# Engineering a nanobody against an HMA domain-containing protein

The target is an HMA domain-containing protein from Chitinophagaceae.

Target sequence: MHILVFKTNLEDMGLVHHAGRLLNPMSGIHRWNVDLHDNDNILRIEADLLVSPRQVEHLLQSAGFECEELAD

Starting nanobody, numbered sequentially along the chain: EVQLVESGGGVVQPGGSLRLSCAASGFTLSDQWMYWYRQAAGIERELIATIYTPRYIKYVDSVKGRFTISRDNSENTMYLQMNSLRAEDTGLYYCARLPWDGYGKRYWGQGTLVTVSS

Here is the predicted structure of the unmutated complex.
């Protein structure tokens, strides 16, 4: 298990629900949420080690969202 | 039961220091998004500091360089070191967490009072 953290533009519950339709079916994701009150709309994902930050970025970006892993 | 208990507040002169504690029970603090807020009389709670990961910590401008978040995982406790305190820092200080299923809803402690006065 590891925690992946991203900057996004998921700024309201409608966008969060839309992103959830992409994230929820993704194998290896256990849970996720978004801090809607943060100006960077931080997305947190608990996932299997095989789930890479690049997979999450590509999934959300392909749907038109901004998504960029926070520097570690 | 999930609990957050703040402590360490008190009366201090301008320019002084205090270290606040936020003791967590019922969850592993290091896995959580944790926050410090403060509330002066007659004002809404103000977010002052956030820890998303050990390497991604945010502070509001009014406290940058003076306040520092840290954690002690062995004690399941978060700290706020407050230096160079000013009168405007007076208020009730809360720690908070964002649960995985909360959709932005914070869970709060009871608060610890900080008074900066001469």

All structures and all changes in binding described here are computational predictions, and none has been checked by experiment.

## CDR3 and CDR1 on the target's strands

Design 1 makes the mutation W100P in the binder's CDR3. Trp100 lies against target Ile3, Arg31, Trp32, Arg44 and Glu46, and its backbone hydrogen-bonds to target Asn33. The design is predicted to bind worse, so the starting sequence remains the incumbent, the best design so far. No reliable bound arrangement emerges. Proline has neither a broad ring nor a backbone NH, and either absence could matter.

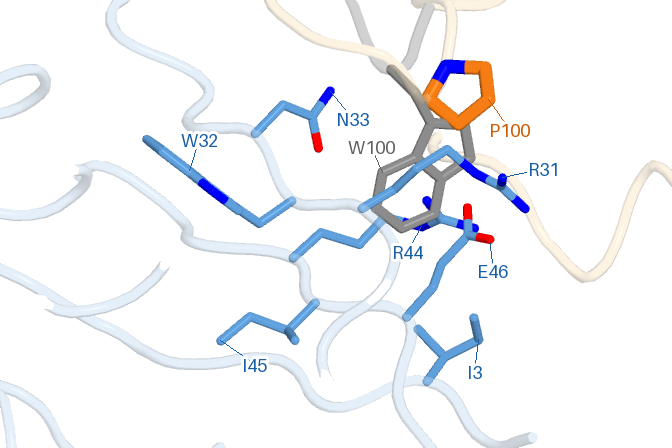
W100P beside target Ile3, Arg31, Trp32, Asn33, Arg44 and Glu46, with the old side chain gray, the new one orange and target residues blue. Dashes in these pictures mark polar contacts in a single prediction; the text counts only contacts that most of the models share.

Design 2 introduces W33T in CDR1, where Trp33 contacts target Asp35, Ile42, Leu43 and Arg44. It is a better predicted binder and becomes the incumbent. Thr33 only grazes Arg44, but the backbone of binder Tyr52 now hydrogen-bonds to that arginine, and binder Arg106 meets target His37. Binder Thr53 loses contact with target Val5, and Trp100 loses its bond to target Asn33. Removing the bulky ring may let neighboring residues settle more favorably.

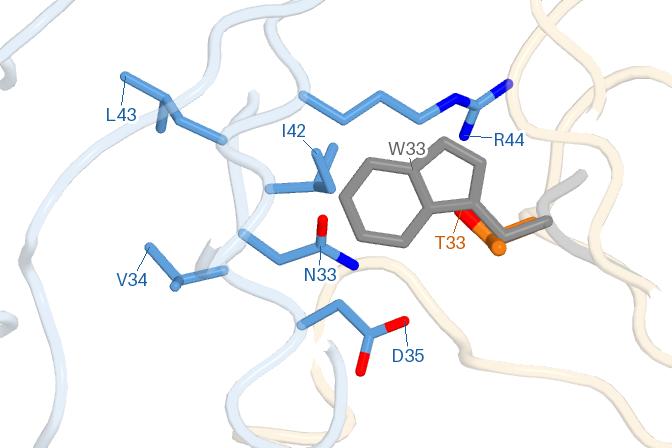
W33T with target Asp35, Ile42, Leu43 and Arg44.

Design 3 combines R55Y + W100E. Binder Arg55 forms a salt bridge with target Asp72, while Trp100 covers the strand surface around target Trp32, Arg44 and Glu46. Predicted binding is much weaker, and both mutations are dropped. The complex cannot be modelled with confidence. Losing the salt bridge or replacing an aromatic ring with an acid near Glu46 could each be responsible.

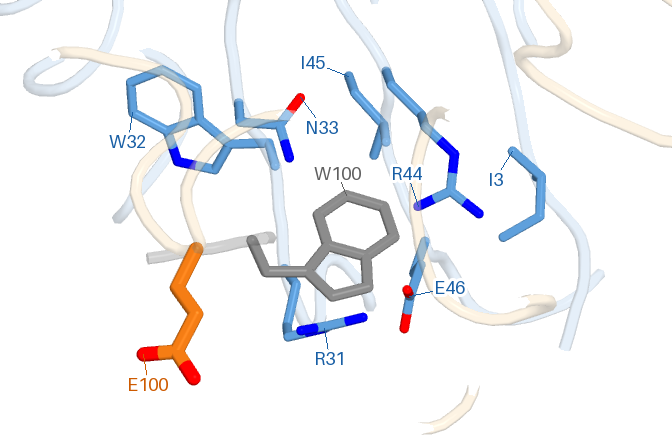
W100E with target Ile3, Arg31, Trp32, Arg44 and Glu46.

## The CDR2 edge and the CDR3 loop

Design 4 makes T53V + Y56V in CDR2. Thr53 touches target Ile3, and Tyr56 touches target Val5 and Leu70. Predicted binding is essentially unchanged, and the incumbent stays. Val53 reaches both Ile3 and Val5, whereas Val56 keeps only Leu70, so nonpolar contact gained at one position may offset that lost at the other.

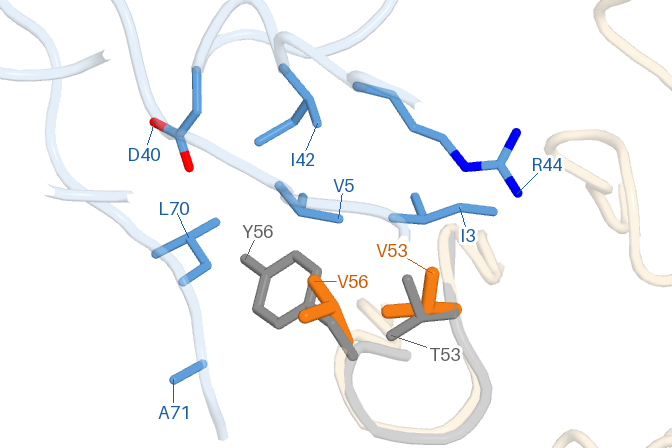
T53V + Y56V with target Ile3, Val5 and Leu70.

Design 5 pairs P99L + G104N in CDR3. Both old residues hydrogen-bond through their backbones, Pro99 to target Asn33 and Gly104 to target His37. The result is a predicted gain, and both mutations are carried forward.

Leu99 keeps the backbone bond. Asn104 rests against target Leu36 and hydrogen-bonds to its backbone and to His37. Elsewhere, binder Thr33 gains a hydrogen bond to target Arg44. Binder Asp31 trades a salt bridge with target Arg31 and an unfavorable approach to target Glu46 for contact with target Ile3, which Trp100 releases. The new amide plausibly suits this loop's polar groups, although the two mutations are not tested separately.

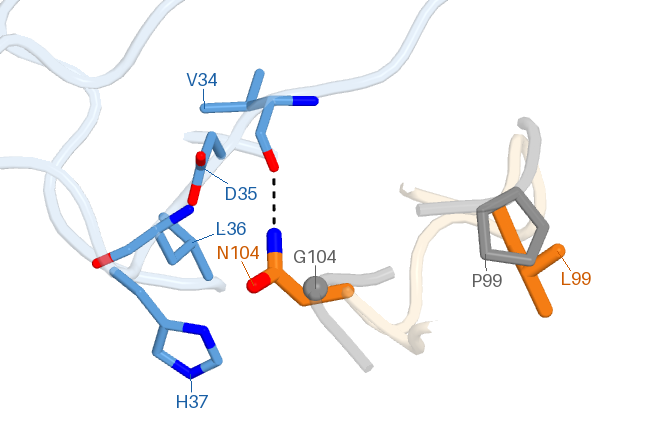
P99L + G104N with target Val34, Asp35, Leu36 and His37.

Design 6 makes D101G, replacing a CDR3 aspartate that has no steady contact with the target. It is predicted to bind better and becomes the incumbent. Gly101 forms a backbone-to-backbone hydrogen bond with target Trp32, and binder Tyr103 gains contact with target Met13 and His17. Glycine's flexibility probably helps the loop line up with the target strand.

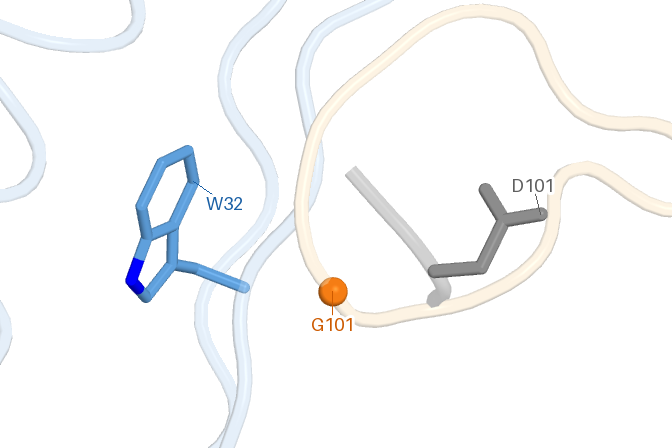
D101G with target Trp32.

## Around target Arg44, Leu70 and Leu36

Design 7 tests T33I + Y56F. Binder Thr33 hydrogen-bonds to target Arg44, while Tyr56 hydrogen-bonds to target Asp40 and contacts target Ile42 and Leu70. A large predicted loss follows, and the incumbent stands. Ile33 touches Arg44 without bonding to it, Phe56 retains only Leu70, and binder Tyr52 loses its backbone bond to Arg44. Each mutation removes a hydroxyl with a charged partner, so either may contribute.

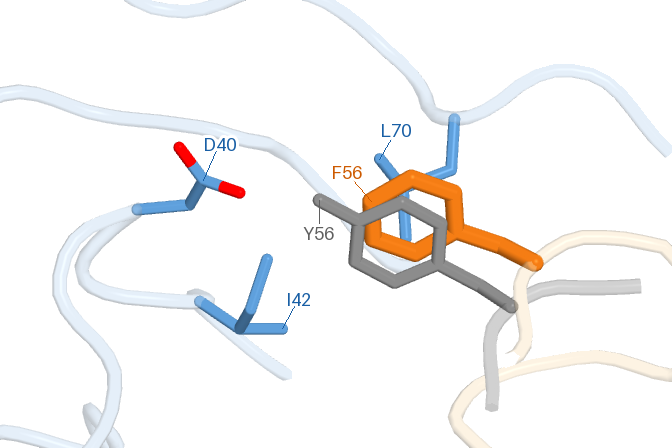
Y56F with target Asp40, Ile42 and Leu70.

Design 8, N104L, replaces the amide that bonds to target His37 and the backbone of target Leu36. It is a poorer predicted binder and is set aside. Leu104 contacts target Met13 and Leu36 but makes neither hydrogen bond, and binder Tyr52 loses its bond to target Asp38. Since leucine resembles asparagine in shape, the comparison suggests that polarity matters here.

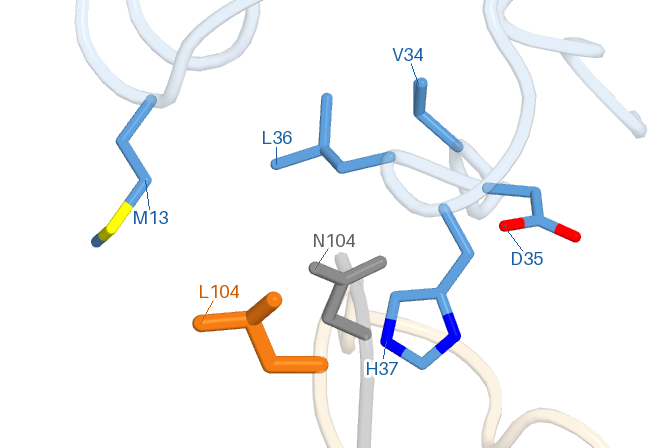
N104L with target Met13, Leu36 and His37.

Design 9 introduces D31Y + T53M. Binder Asp31 touches target Ile3 and bonds through its backbone to target Arg44, and Thr53 touches target Val5. Predicted binding is weaker, so neither mutation is kept. Tyr31 preserves both interactions, Met53 extends to target Leu70 and Asp72, and binder Arg55 adds a backbone bond to Asp72. These contacts do not explain the loss.

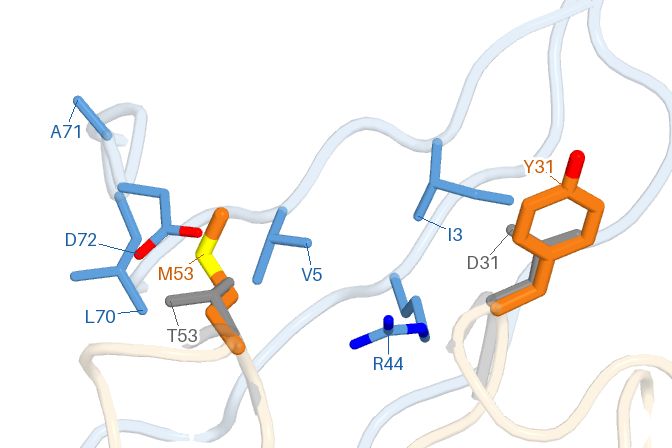
D31Y + T53M with target Ile3, Val5, Arg44, Leu70 and Asp72.

Design 10 makes L98Y + N104F. Binder Leu98 lies against target Asn33 and Asp35, with a backbone bond to the former, and Asn104 bonds to target Leu36 and His37. The design is predicted to bind far worse and is discarded. Its placement on the target is uncertain. The two rings may crowd CDR3, and phenylalanine cannot supply the amide's hydrogen bonds.

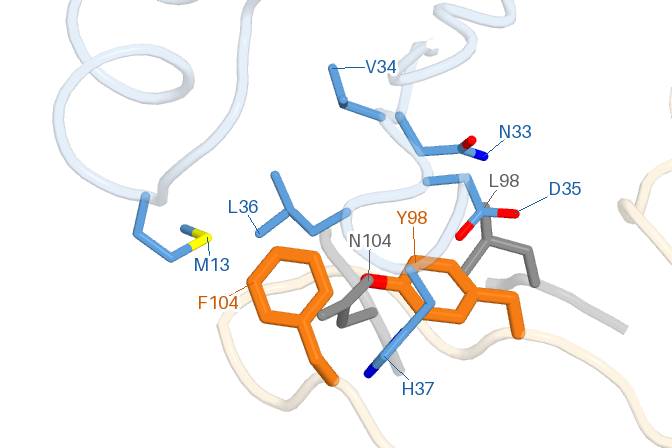
L98Y + N104F with target Asn33, Asp35, Leu36 and His37.

Design 11 carries N104V alone, again replacing the partner of target Leu36 and His37. The predicted loss is large, and Asn104 stays. Val104 scarcely reaches Leu36, binder Tyr52 loses its bond to target Asp38, and binder Tyr103 leaves target His17. Short, branched valine seems to provide neither asparagine's hydrogen bonds nor leucine's partly compensating contact.

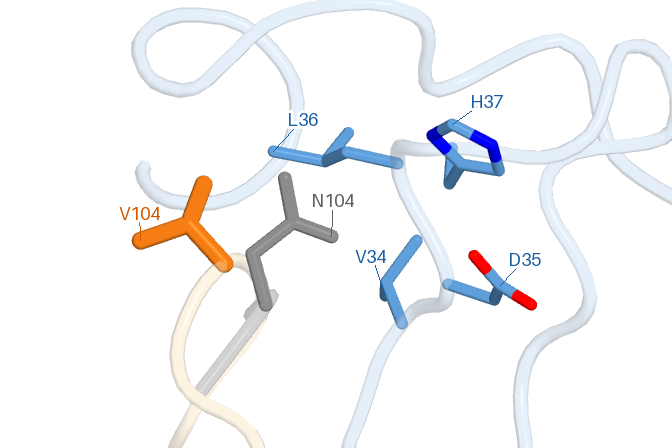
N104V with target Val34, Asp35, Leu36 and His37.

Design 12 combines T33K + R55K. Binder Thr33 bonds to target Arg44, and Arg55 rests on target Asp72 and bonds to its backbone. This is a much poorer predicted binder, and the incumbent is retained. There is no dependable model of the complex. Lysine at position 33 could crowd and repel Arg44, but the mutation at 55 may share the blame.

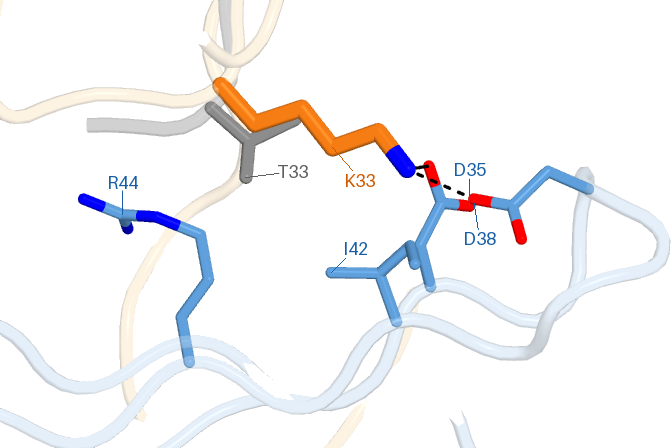
T33K with target Asp35, Asp38, Ile42 and Arg44.

Design 13, N104Y, puts a ring with a hydroxyl in place of the amide bonded to target Leu36 and His37. Predicted binding is far weaker, and the mutation is rejected. Tyr104 touches Leu36 but forms neither bond, while binder Tyr52 no longer nestles against target Asp35 and Asp38. The hydroxyl probably sits too far out to stand in for the amide.

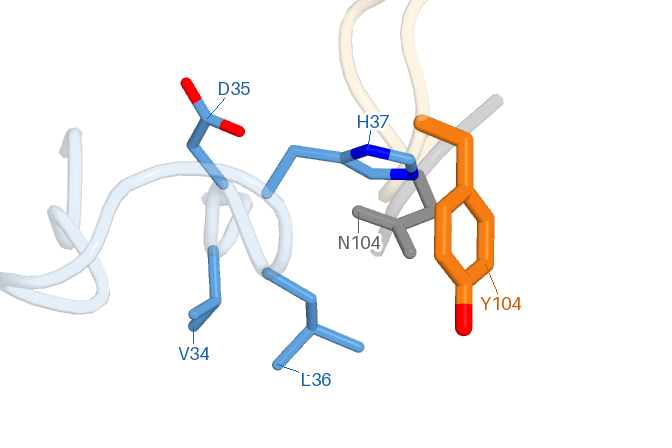
N104Y with target Val34, Asp35, Leu36 and His37.

Design 14 makes T33V, exchanging the hydroxyl that bonds to target Arg44 for a methyl group. It is predicted to bind much worse, so Thr33 remains. Val33 hardly contacts Arg44, and the backbones of binder Asp31 and Tyr52 lose their bonds to it, although that of Leu98 gains one. Because valine and threonine are nearly the same size, the hydroxyl appears to organize a hydrogen-bond network around the arginine.

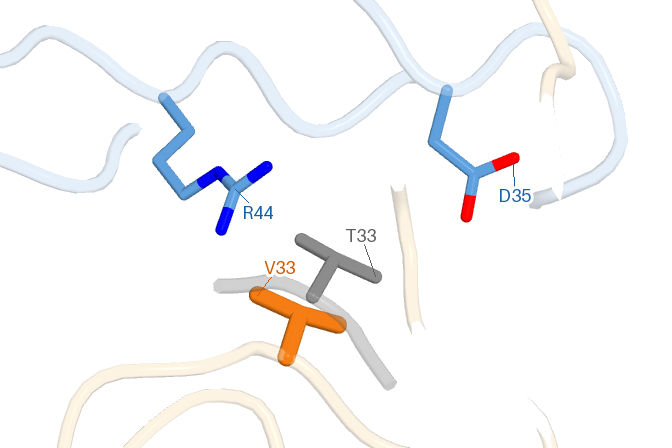
T33V with target Asp35 and Arg44.

Design 15 tests N104M, offering a flexible side chain where asparagine bonds to target Leu36 and His37. The outcome is a predicted loss, and the incumbent holds. Met104 contacts Leu36 without either hydrogen bond, and binder Tyr103 leaves target His17. Like leucine, methionine seems to fit the space while leaving the polar groups unpaired.

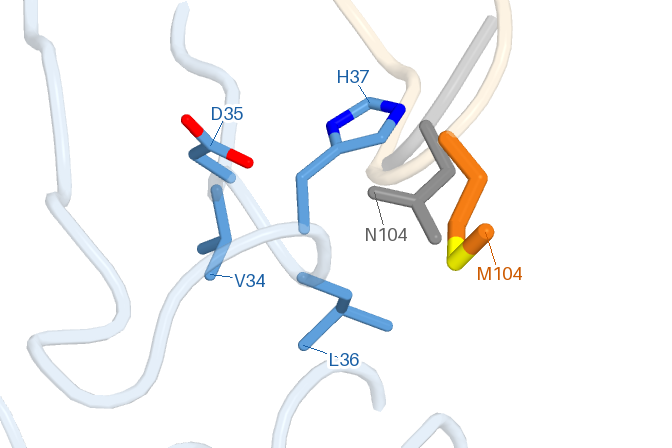
N104M with target Val34, Asp35, Leu36 and His37.

## The rim of the site and the CDR3 backbone

Design 16 introduces K58T in CDR2, where Lys58 forms salt bridges with target Asp38 and Asp40. Predicted binding is about the same, and the incumbent keeps its lysine. Thr58 only brushes Asp38, and binder Tyr103 loses contact with target Met13 and His17. The salt bridges may contribute little overall, as is common when water competes for charged groups.

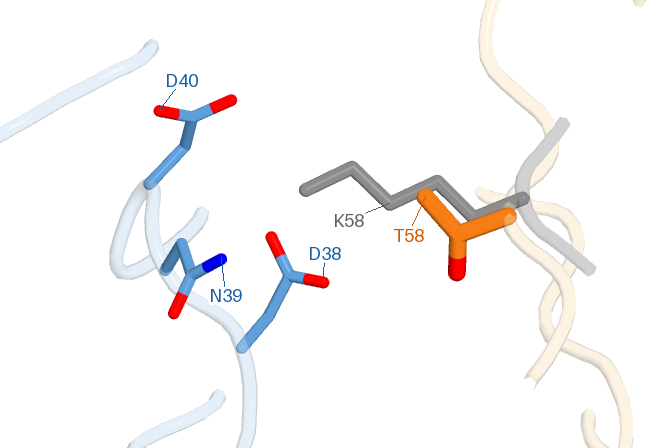
K58T with target Asp38, Asn39 and Asp40.

Design 17 makes Y103S in CDR3, removing a ring that leans on target Met13 and His17. Predicted binding is stronger, and this design becomes the incumbent. Ser103 makes only glancing contact with Met13, and no new interaction explains the gain. Perhaps a small polar residue is easier for the loop to accommodate.

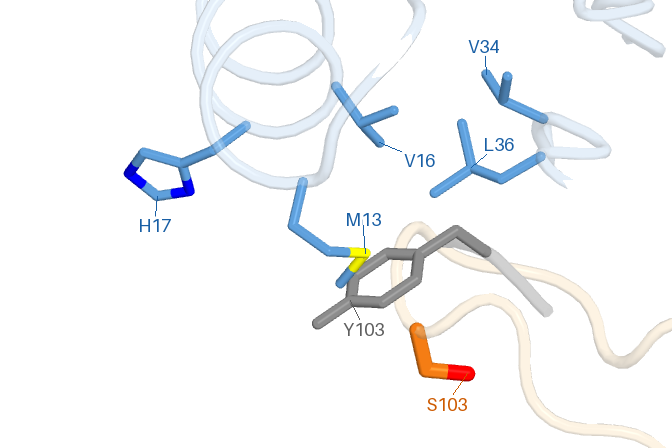
Y103S with target Met13, Val16 and His17.

Design 18 tests L99F, at a position whose contact is a backbone hydrogen bond to target Asn33. It is a poorer predicted binder, and Leu99 stays. Phe99 preserves that bond, but neighboring binder Leu98 loses its own backbone bond to Asn33. The larger ring may act indirectly, by altering the shape of CDR3.

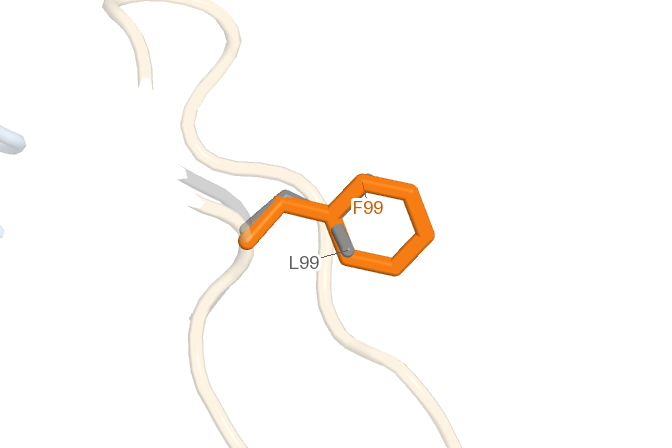
L99F, with no target residue near enough to be drawn.

## What the target asks of a binder

Design 17 is the best overall. It carries W33T + P99L + D101G + Y103S + G104N, has a confidently modelled interface, and is predicted to bind far better than the starting nanobody.

Final sequence: EVQLVESGGGVVQPGGSLRLSCAASGFTLSDQTMYWYRQAAGIERELIATIYTPRYIKYVDSVKGRFTISRDNSENTMYLQMNSLRAEDTGLYYCARLLWGGSNKRYWGQGTLVTVSS

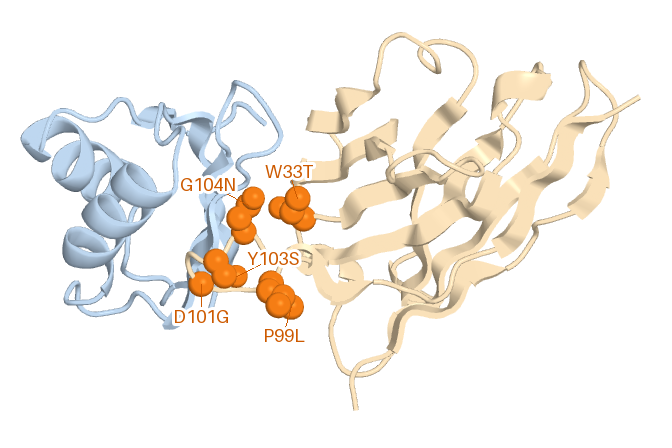
The whole final complex, with the target pale blue, the binder pale orange and side chains that differ from the start as orange spheres.

The predictions favor compact, well-placed polar side chains at two binder positions: threonine at 33, facing target Arg44, and asparagine at 104, facing the backbone of target Leu36. In CDR3 they also favor tryptophan at 100 across the target's strands, and a backbone that bonds to target Trp32 and Asn33 through Gly101, Leu98 and Leu99. Serine is preferred to tyrosine at 103.

Binder Tyr35, Tyr52, Tyr56 and Arg106 provide hydrogen bonds or positive charge to the target's acidic loop from Asp35 to Asp40, though none is tested alone. The salt bridges of binder Lys58 appear dispensable.

The predictions disfavor nonpolar or bulky residues at 33, nonpolar or aromatic residues at 104, proline at 100 and phenylalanine at 99. On this target, they tend to reward matched hydrogen bonds more than added side-chain bulk.